# Designing a minibinder against a Streptococcus conserved phage C-terminal domain-containing protein

The target was a conserved phage C-terminal domain-containing protein from Streptococcus.

Target sequence: NTVLELEKVQTNKIDINDTDNNNIKSICQEVITYLNQVTKKNFNKNTASHHKYIKARLKEGYELKDFKHVVNVMAATWMGTDYERYLQPQTLFGNKFDSYLNRSIPKNIRSFASAVDERLGF

Starting binder: MSKEEELEEAKLFLRFLKNYAVLASPKKYKYKKEAKKLGDNSEEIQEKLKKIQELIDELERLIKKTEKKIAKLEKELQ

The predicted pose of the binder on its target:
């Protein structure tokens, strides 16, 4: 009916660009939150400089699961060592991101990690 | 594989296990809050609670087993 059609016009103000920006921001926030959970640090999930590195990798085609993998592997490698201080967004998600993403770990550990990731929803 | 290599692999595995245990606890808490919000009739959230608890139990078992393996290997390498 015509009355319902007029009401529908008022609901379509959200555009695609705003939705894409919210999705990117949400991914960045989730990556920082994940890093904090694994490393027990407290990086601000809304800091533009932290998001900058993650956005750059997203533009290159990497996905949320890749960031979580880098955090998992590098936290496992560096926590409890002098290198623990390098578990930060600039280091992990900067220009060495692909190197960390492809870091070799024993096959049985990689298989286990993949199974647990699936059970946790990745 | 040498005993030294086996020890280093076990230590790395232990770190993965502990990291996953840290990640699993907040998921359990989130599912508990969701279950209170939805009530006891939600079969979907009760299944998520069961599965996350099974994962936590398995991680704890593997941590204990791996710690024992590390201790044994360290003693053998003295």
């Amino acid at each position: 009916n015509t009355v319902l059609e007029l009401e529908k016009v008022q609901t379509n103000k959200i555009d695609i660009n705003d939705t894409d920006n919210n999705n990117i921001k949400s991914i960045c926030q989730e990556v920082i939150t994940y890093l904090n959970q694994v490393t027990k640090k407290n990086f601000n999930k809304n800091t533009a400089s932290h998001h900058k590195y993650i956005k750059a990798r997203l533009k290159e085609g990497y996905e949320l699961k890749d960031f979580k993998h880098v955090v998992n592997v590098m936290a496992a490698t560096w926590m409890g060592t002098d290198y623990e201080r390098y578990l930060q967004p600039q280091t992990l998600f900067g220009n060495k991101f692909d190197s960390y993403l492809n870091r070799s770990i024993p096959k049985n550990i990689r298989s286990f990690a993949s199974a647990v990731d699936e059970r946790l929803g990745f | 594989m040498s005993k030294e290599e086996e020890l280093e692999e076990a230590k790395l595995f232990l770190r993965f296990l502990k990291n996953y245990a840290v990640l699993a606890s907040p998921k359990k808490y989130k599912y508990k809050k969701e279950a209170k919000k939805l009530g006891d009739n939600s079969e979907e959230i009760q299944e998520k609670l069961k599965k996350i608890q099974e994962l936590i139990d398995e991680l704890e078992r593997l941590i204990k087993k791996t710690e024992k393996k590390i201790a044994k290997l360290e003693k053998e390498l003295q």

Every structure and every effect on binding described here came from computation, and none was measured.

## Along binder helix 1 and across to helix 2

Round 1 introduced A21L, and the predicted effect was neutral. Neither alanine nor leucine at this helix 1 position made steady contact with the target. A larger hydrophobic side chain generally helps an interface only if it has something to cover. The starting design remained the incumbent, the best design so far and the parent of the next variant.

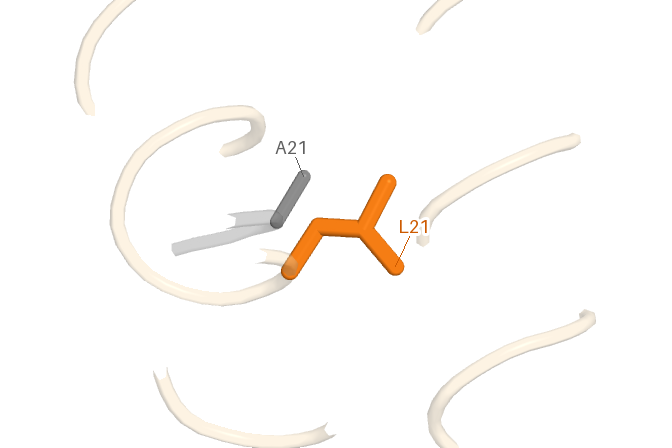
Binder A21L, with the old side chain in gray and the new one in orange; target residues are blue in these close-ups, but none is near enough to appear here. Throughout, dashed lines are the polar contacts of just the one model drawn; the text follows the consensus of the predictions, so the two can differ.

With P26R+E54D+L55Q in round 2, the modelled interface deteriorated sharply, and the variant was dropped. Binder P26 had only grazed target Q37, as binder E54 had target R119, but L55 on helix 2 had rested against target V116, R119 and L120. The variant could not be placed reliably, so its new contacts were unknown. Putting a polar amide on that largely hydrophobic patch was the likeliest cause, although this round could not separate the mutations.

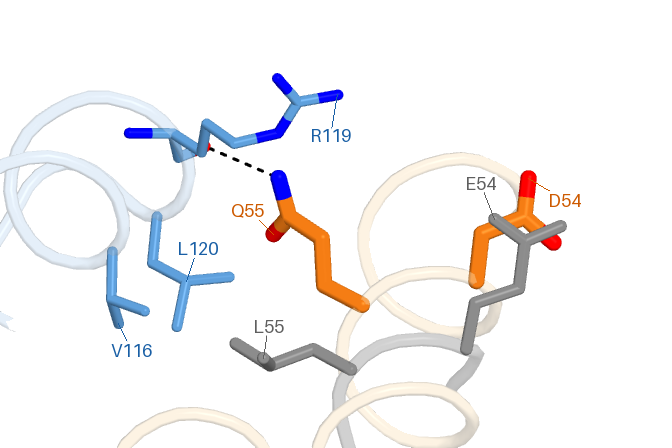
Binder L55Q and E54D, with target V116, R119 and L120.

Round 3 tested Y29A, which performed about as well as the incumbent in silico and was not kept. Binder Y29, on helix 1, had no lasting contact with the target, and neither did the alanine. Even a large aromatic ring could apparently be spared when it lay outside the interface.

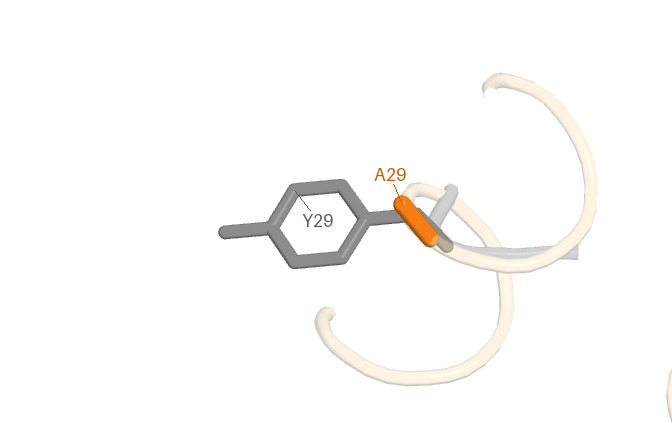
Binder Y29A, with no target residue near enough to be drawn.

In round 4, F16W+L17M+L59E underperformed by a wide margin in silico and was discarded. Binder F16 had sat among target N72, V73, A76, I109 and A113, while L17 and L59 met target F112 from different helices. No trustworthy binding mode emerged for the variant. Tryptophan may have been too bulky for its site, and glutamate would have brought a charge against an aromatic ring, but the loss could not be assigned to any one mutation.

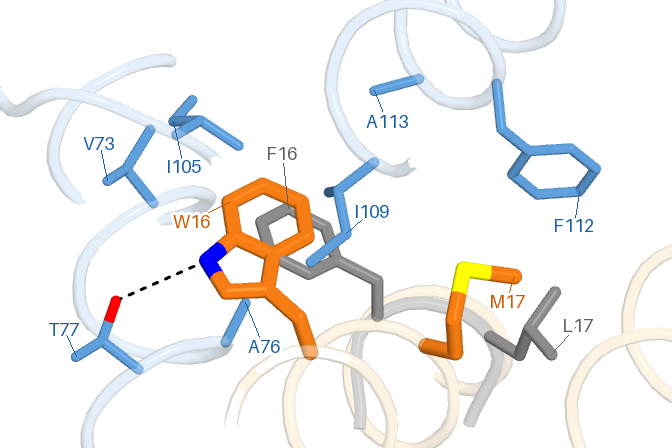
Binder F16W and L17M, with target V73, A76, T77, I105, I109, F112 and A113.

F13M+L23M, in round 5, left the modelled interface about as good as before, so the incumbent stayed. Binder M13 lay against target I109 and F112, just as the phenylalanine had. Further along helix 1, M23 kept the leucine's contact with target Y34 and exchanged V38 for F122. Methionine is flexible and nonpolar, which probably let it cover comparable surface at both sites.

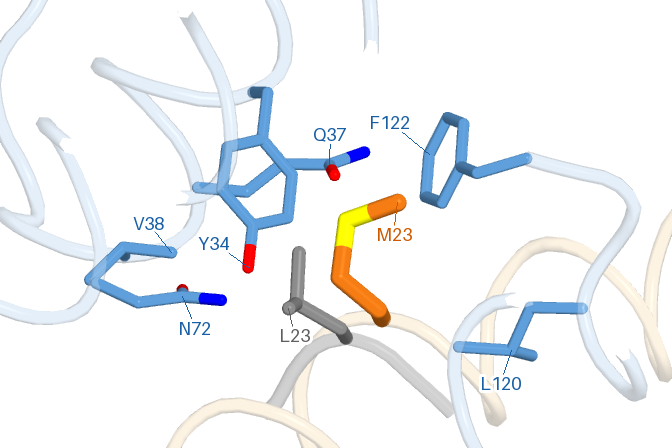
Binder L23M, with target Y34, Q37, V38, N72, L120 and F122.

Round 6 combined R15Q+Y20R, and the predicted effect was strongly negative. Binder R15 had leaned on target A76. Binder Y20 had packed against target A113, V116, D117 and L120 while hydrogen-bonding to D117 and the backbone of A113. Arginine might seem a natural partner for an aspartate, but it cannot reproduce a rigid ring tipped with a hydroxyl. The variant had no dependable placement and was rejected, with either mutation possibly responsible.

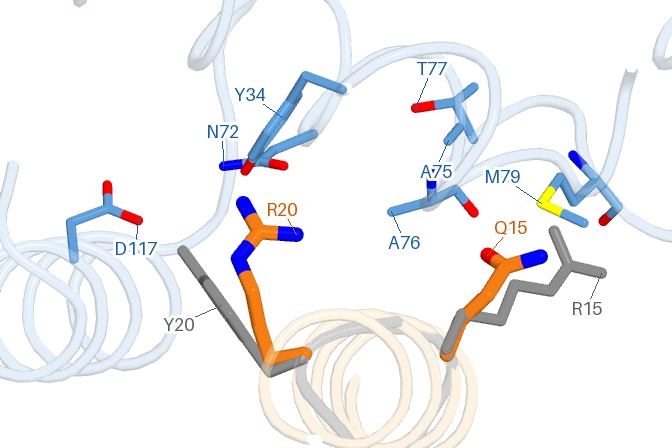
Binder Y20R and R15Q, laid onto the earlier design's pose, with target Y34, N72, A75, A76, T77, M79 and D117.

The charge reversal K30E made no appreciable predicted difference in round 7 and was not carried forward. Neither side chain at this helix 1 position engaged the target steadily. Elsewhere, binder L23 picked up target Q37 and binder K27 stopped packing against target L120, shifts that apparently mattered little on balance.

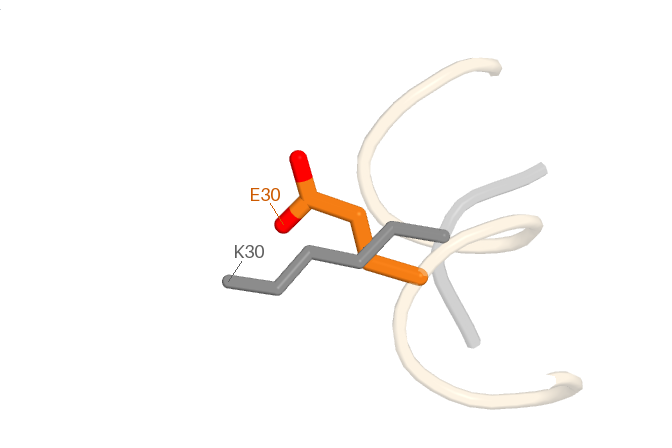
Binder K30E, with no target residue within drawing range.

## The helix 1 face from target A76 to L120

Round 8 brought L12F+P26A+K75R, and the modelled interface improved. Binder F12 kept the leucine's contacts with target A76 and I109 and also reached I105. Binder A26 lost the proline's faint touch on target Q37, and position 75 on helix 2 had no steady contact before or after. Meanwhile, binder N19 gained hydrogen bonds to target Y34 and the backbone of N72, binder L23 reached target K68, and binder K27 lost its packing on target L120.

The larger ring at position 12 offered the most direct explanation. However, removing a proline can also make a helix more regular, so the credit remained shared. All three mutations passed into the new incumbent.

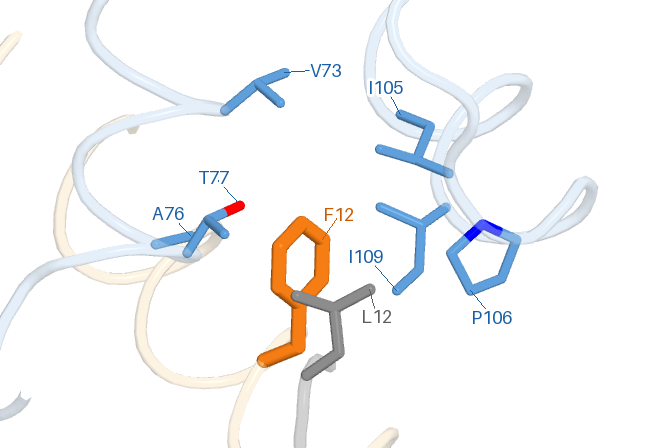
Binder L12F, with target V73, A76, T77, I105, P106 and I109.

F16M outperformed that incumbent in silico in round 9 and replaced it. In the parent design, binder F16 had touched target N72, V73, I109 and A113. Methionine gave up A113 and gained A76, while the backbone of binder N19 lost its hydrogen bond to target Y34. Because this mutation came alone, the gain belonged to it. A slimmer side chain may have settled more easily against this surface, an idea consistent with the poor showing of the tryptophan-containing variant in round 4.

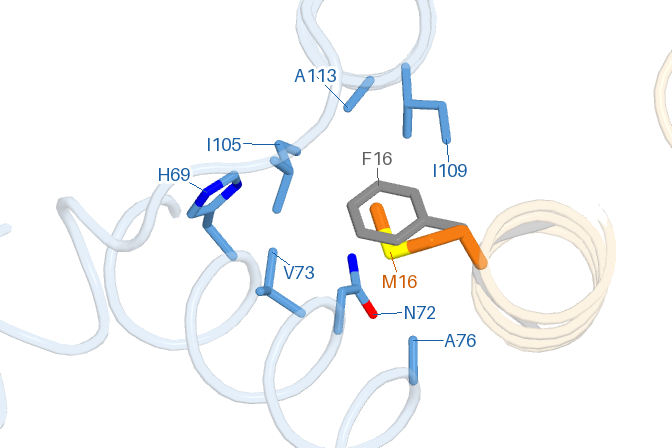
Binder F16M, with target H69, N72, V73, A76, I105, I109 and A113.

For K27V+K68A in round 10, the predicted effect was positive, and both mutations were retained. Binder K27 had hydrogen-bonded to the backbone of target L120, whereas valine only brushed that residue. Binder position 68, on helix 2, made no steady contact in either form. The backbone hydrogen bond from binder N19 to target Y34 returned, but the contacts did not clearly explain the gain. They did suggest that the lysine's hydrogen bond was dispensable.

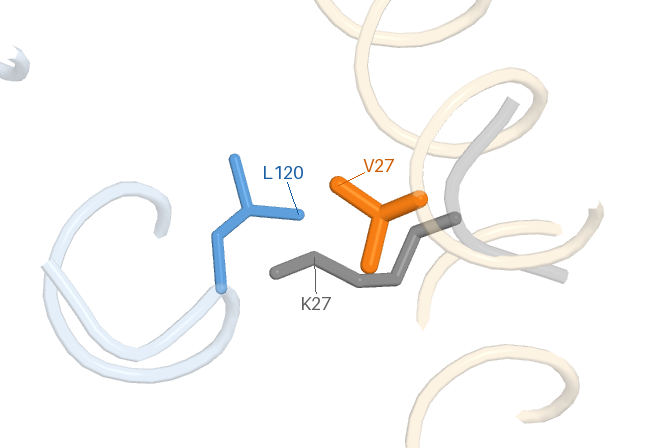
Binder K27V, with target L120.

Round 11 tried R15V, and the modelled interface deteriorated badly. In the incumbent, binder R15 both packed against target A76 and donated a hydrogen bond to its backbone. Valine preserved the packing but had no polar group to make the bond. Losing that bond was a plausible cause, perhaps compounded by valine's weaker preference for helices. The arginine stayed.

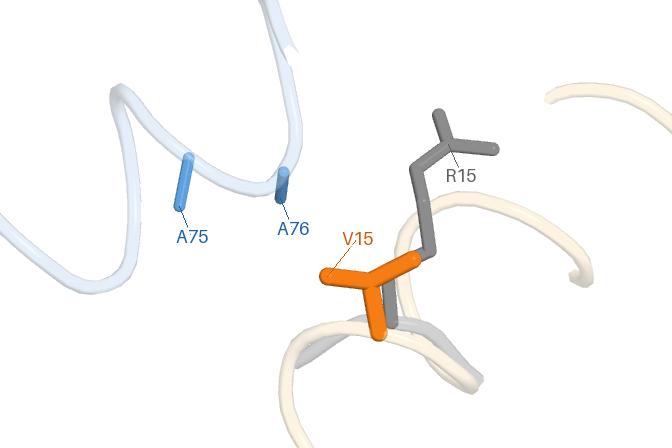
Binder R15V, with target A75 and A76.

In round 12, R15M also fell far short of the incumbent in silico and was set aside. The variant could not be positioned with confidence on the target. Methionine is long and comfortable in a helix, so shortness and branching were unlikely to be the whole problem with valine. Both replacements lacked arginine's charged, hydrogen-bonding tip, which pointed to that group and its bond to target A76 as the important feature.

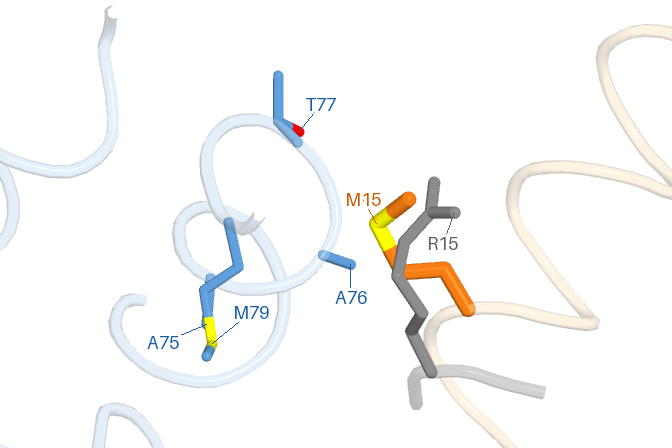
Binder R15M, with target A75, A76, T77 and M79.

The modelled interface improved with M16I+N19I in round 13, and this variant became the incumbent. Binder I16 touched only target A76, giving up the methionine's contacts with N72, V73 and I109. Binder I19 lost the hydrogen bonds to target Y34 and N72, kept V38, and added packing on A75 and A76. Binder L23 regained target V38 but left K68 and L120, and binder V22 left target Q37.

Many contacts thus disappeared while the prediction got better. One reading was that a nonpolar residue at position 19 suited the valine and alanines opposite it, with a compact neighbor at position 16 making room. Neither mutation was tested alone.

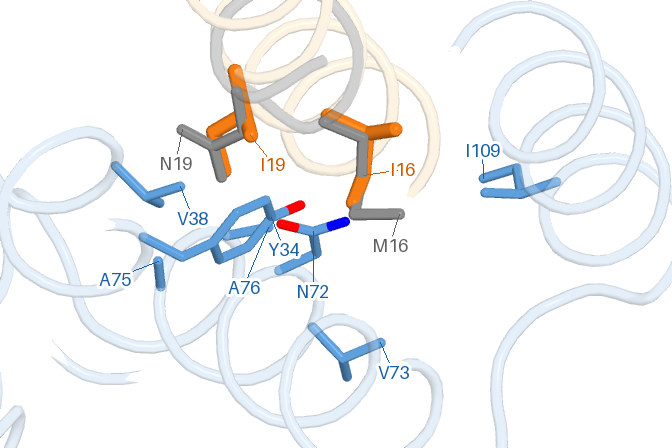
Binder N19I and M16I, with target Y34, V38, N72, V73, A75, A76 and I109.

## Binder residues facing the target from I105 to L120

Round 14 paired F13L+L55I, with a large negative predicted effect, and the pair was not adopted. Binder F13 had covered target I109 and F112, and L55 had covered V116, R119 and L120. No reliable pose was found for the variant, although both replacements were hydrophobic. Leucine may have lacked the reach of phenylalanine or methionine at position 13, or isoleucine's branch near the backbone may have fitted poorly at position 55.

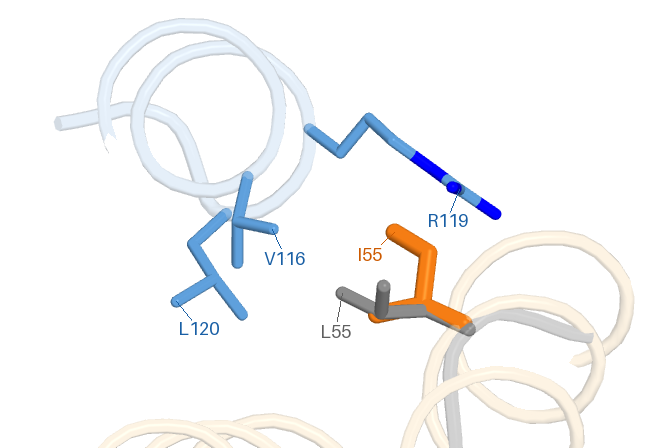
Binder L55I, laid onto the earlier design's pose, with target V116, R119 and L120.

L17F, alone in round 15, underperformed severely in silico and was rejected. Binder L17 had packed against target F112, as had binder F13, L59 and L62. The variant's placement was too uncertain to show new contacts, but another ring may have overcrowded this cluster or disturbed the packing between the binder's helices.

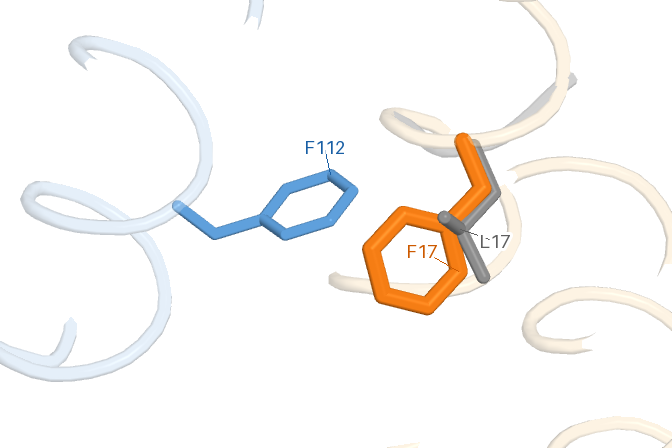
Binder L17F, laid onto the earlier design's pose, with target F112.

Under F12N+E54D in round 16, the modelled interface deteriorated greatly, and the incumbent held. Binder F12 had spanned target A76, I105 and I109, whereas E54 hardly reached target R119. The variant yielded no convincing pose. A small polar asparagine on that nonpolar surface was the more likely cause, though E54D was never tested separately and could not be cleared.

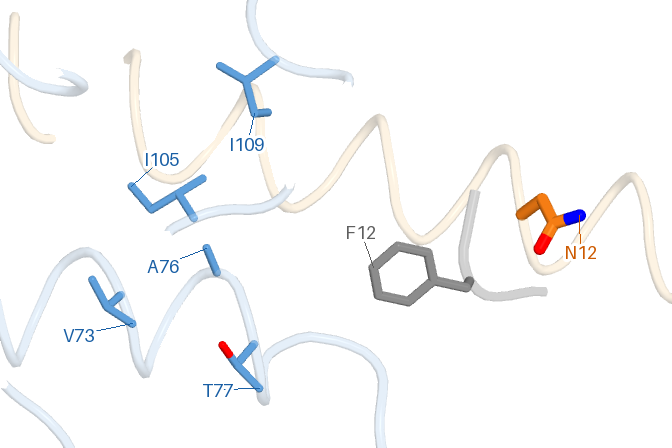
Binder F12N, with target V73, A76, T77, I105 and I109.

Round 17 applied L55Q by itself, and the predicted effect was heavily negative. The binder adopted a different pose, in which Q55 merely skimmed target I109 and R110, in place of the leucine's packing on V116, R119 and L120. This suggested that leucine helped hold the binder in position, and that L55Q could have accounted for the loss in round 2. The mutation was discarded.

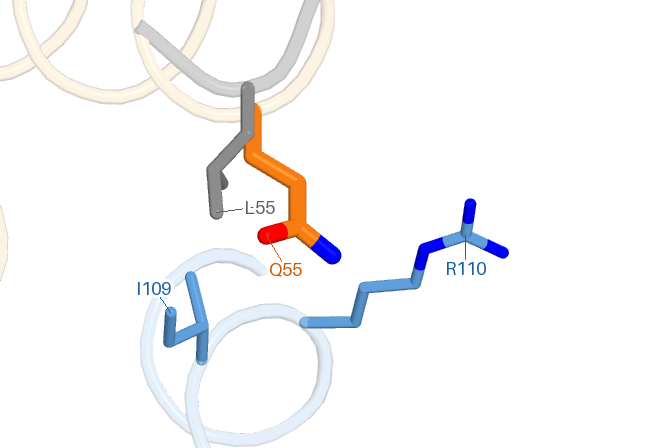
Binder L55Q, with the old binder laid onto the new pose and target I109 and R110 drawn.

## The complex as a whole

The best design was the incumbent from round 13. It carried L12F+F16I+N19I+P26A+K27V+K68A+K75R relative to the start, far outperformed the starting design in silico, and had a confidently predicted interface.

Final binder: MSKEEELEEAKFFLRILKIYAVLASAVKYKYKKEAKKLGDNSEEIQEKLKKIQELIDELERLIKKTEAKIAKLERELQ

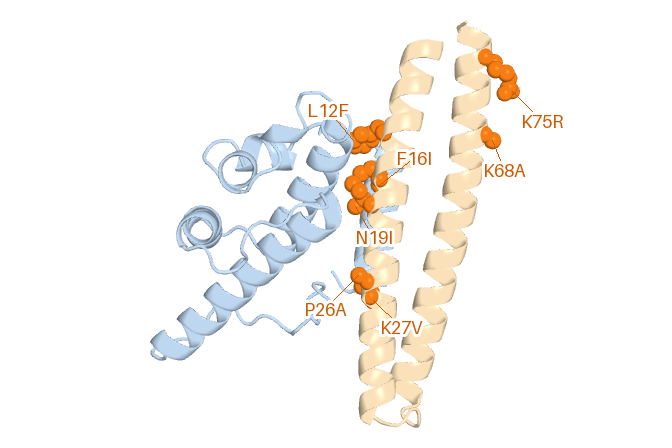
The whole final complex, with the target in pale blue, the binder in pale orange and the side chains that differ from the start as orange spheres.

## What this target wants from a binder

The predictions favored a mostly hydrophobic face on helix 1, supported by helix 2. The preferred design placed binder F12 over target A76, I105 and I109, a nonaromatic residue at position 16, and I19 against target V38, A75 and A76. Binder F13, L17, L59 and L62 gathered around target F112, binder L23 met target Y34, V38 and F122, and binder L55 covered target V116, R119 and L120. Methionine was tolerated at positions 13 and 23 when introduced together.

Among polar contacts, the clearest predicted preference was for binder R15, bonded to the backbone of target A76. Binder Y20 kept its hydrogen bonds to target A113 and D117, and binder E58 its salt bridge with target R119, although neither was tested alone.

The predictions argued most directly against nonpolar replacements at binder position 15, phenylalanine at 17 and glutamine at 55. Combined mutations also cast doubt on tryptophan at 16, arginine at 20, polar residues at 12 or 59, and the pairing of leucine at 13 with isoleucine at 55. The mutations at 21, 29 and 30 made little difference. Overall, the models favored nonpolar side chains sized to each hydrophobic patch, with polar groups kept where the target offered them a partner.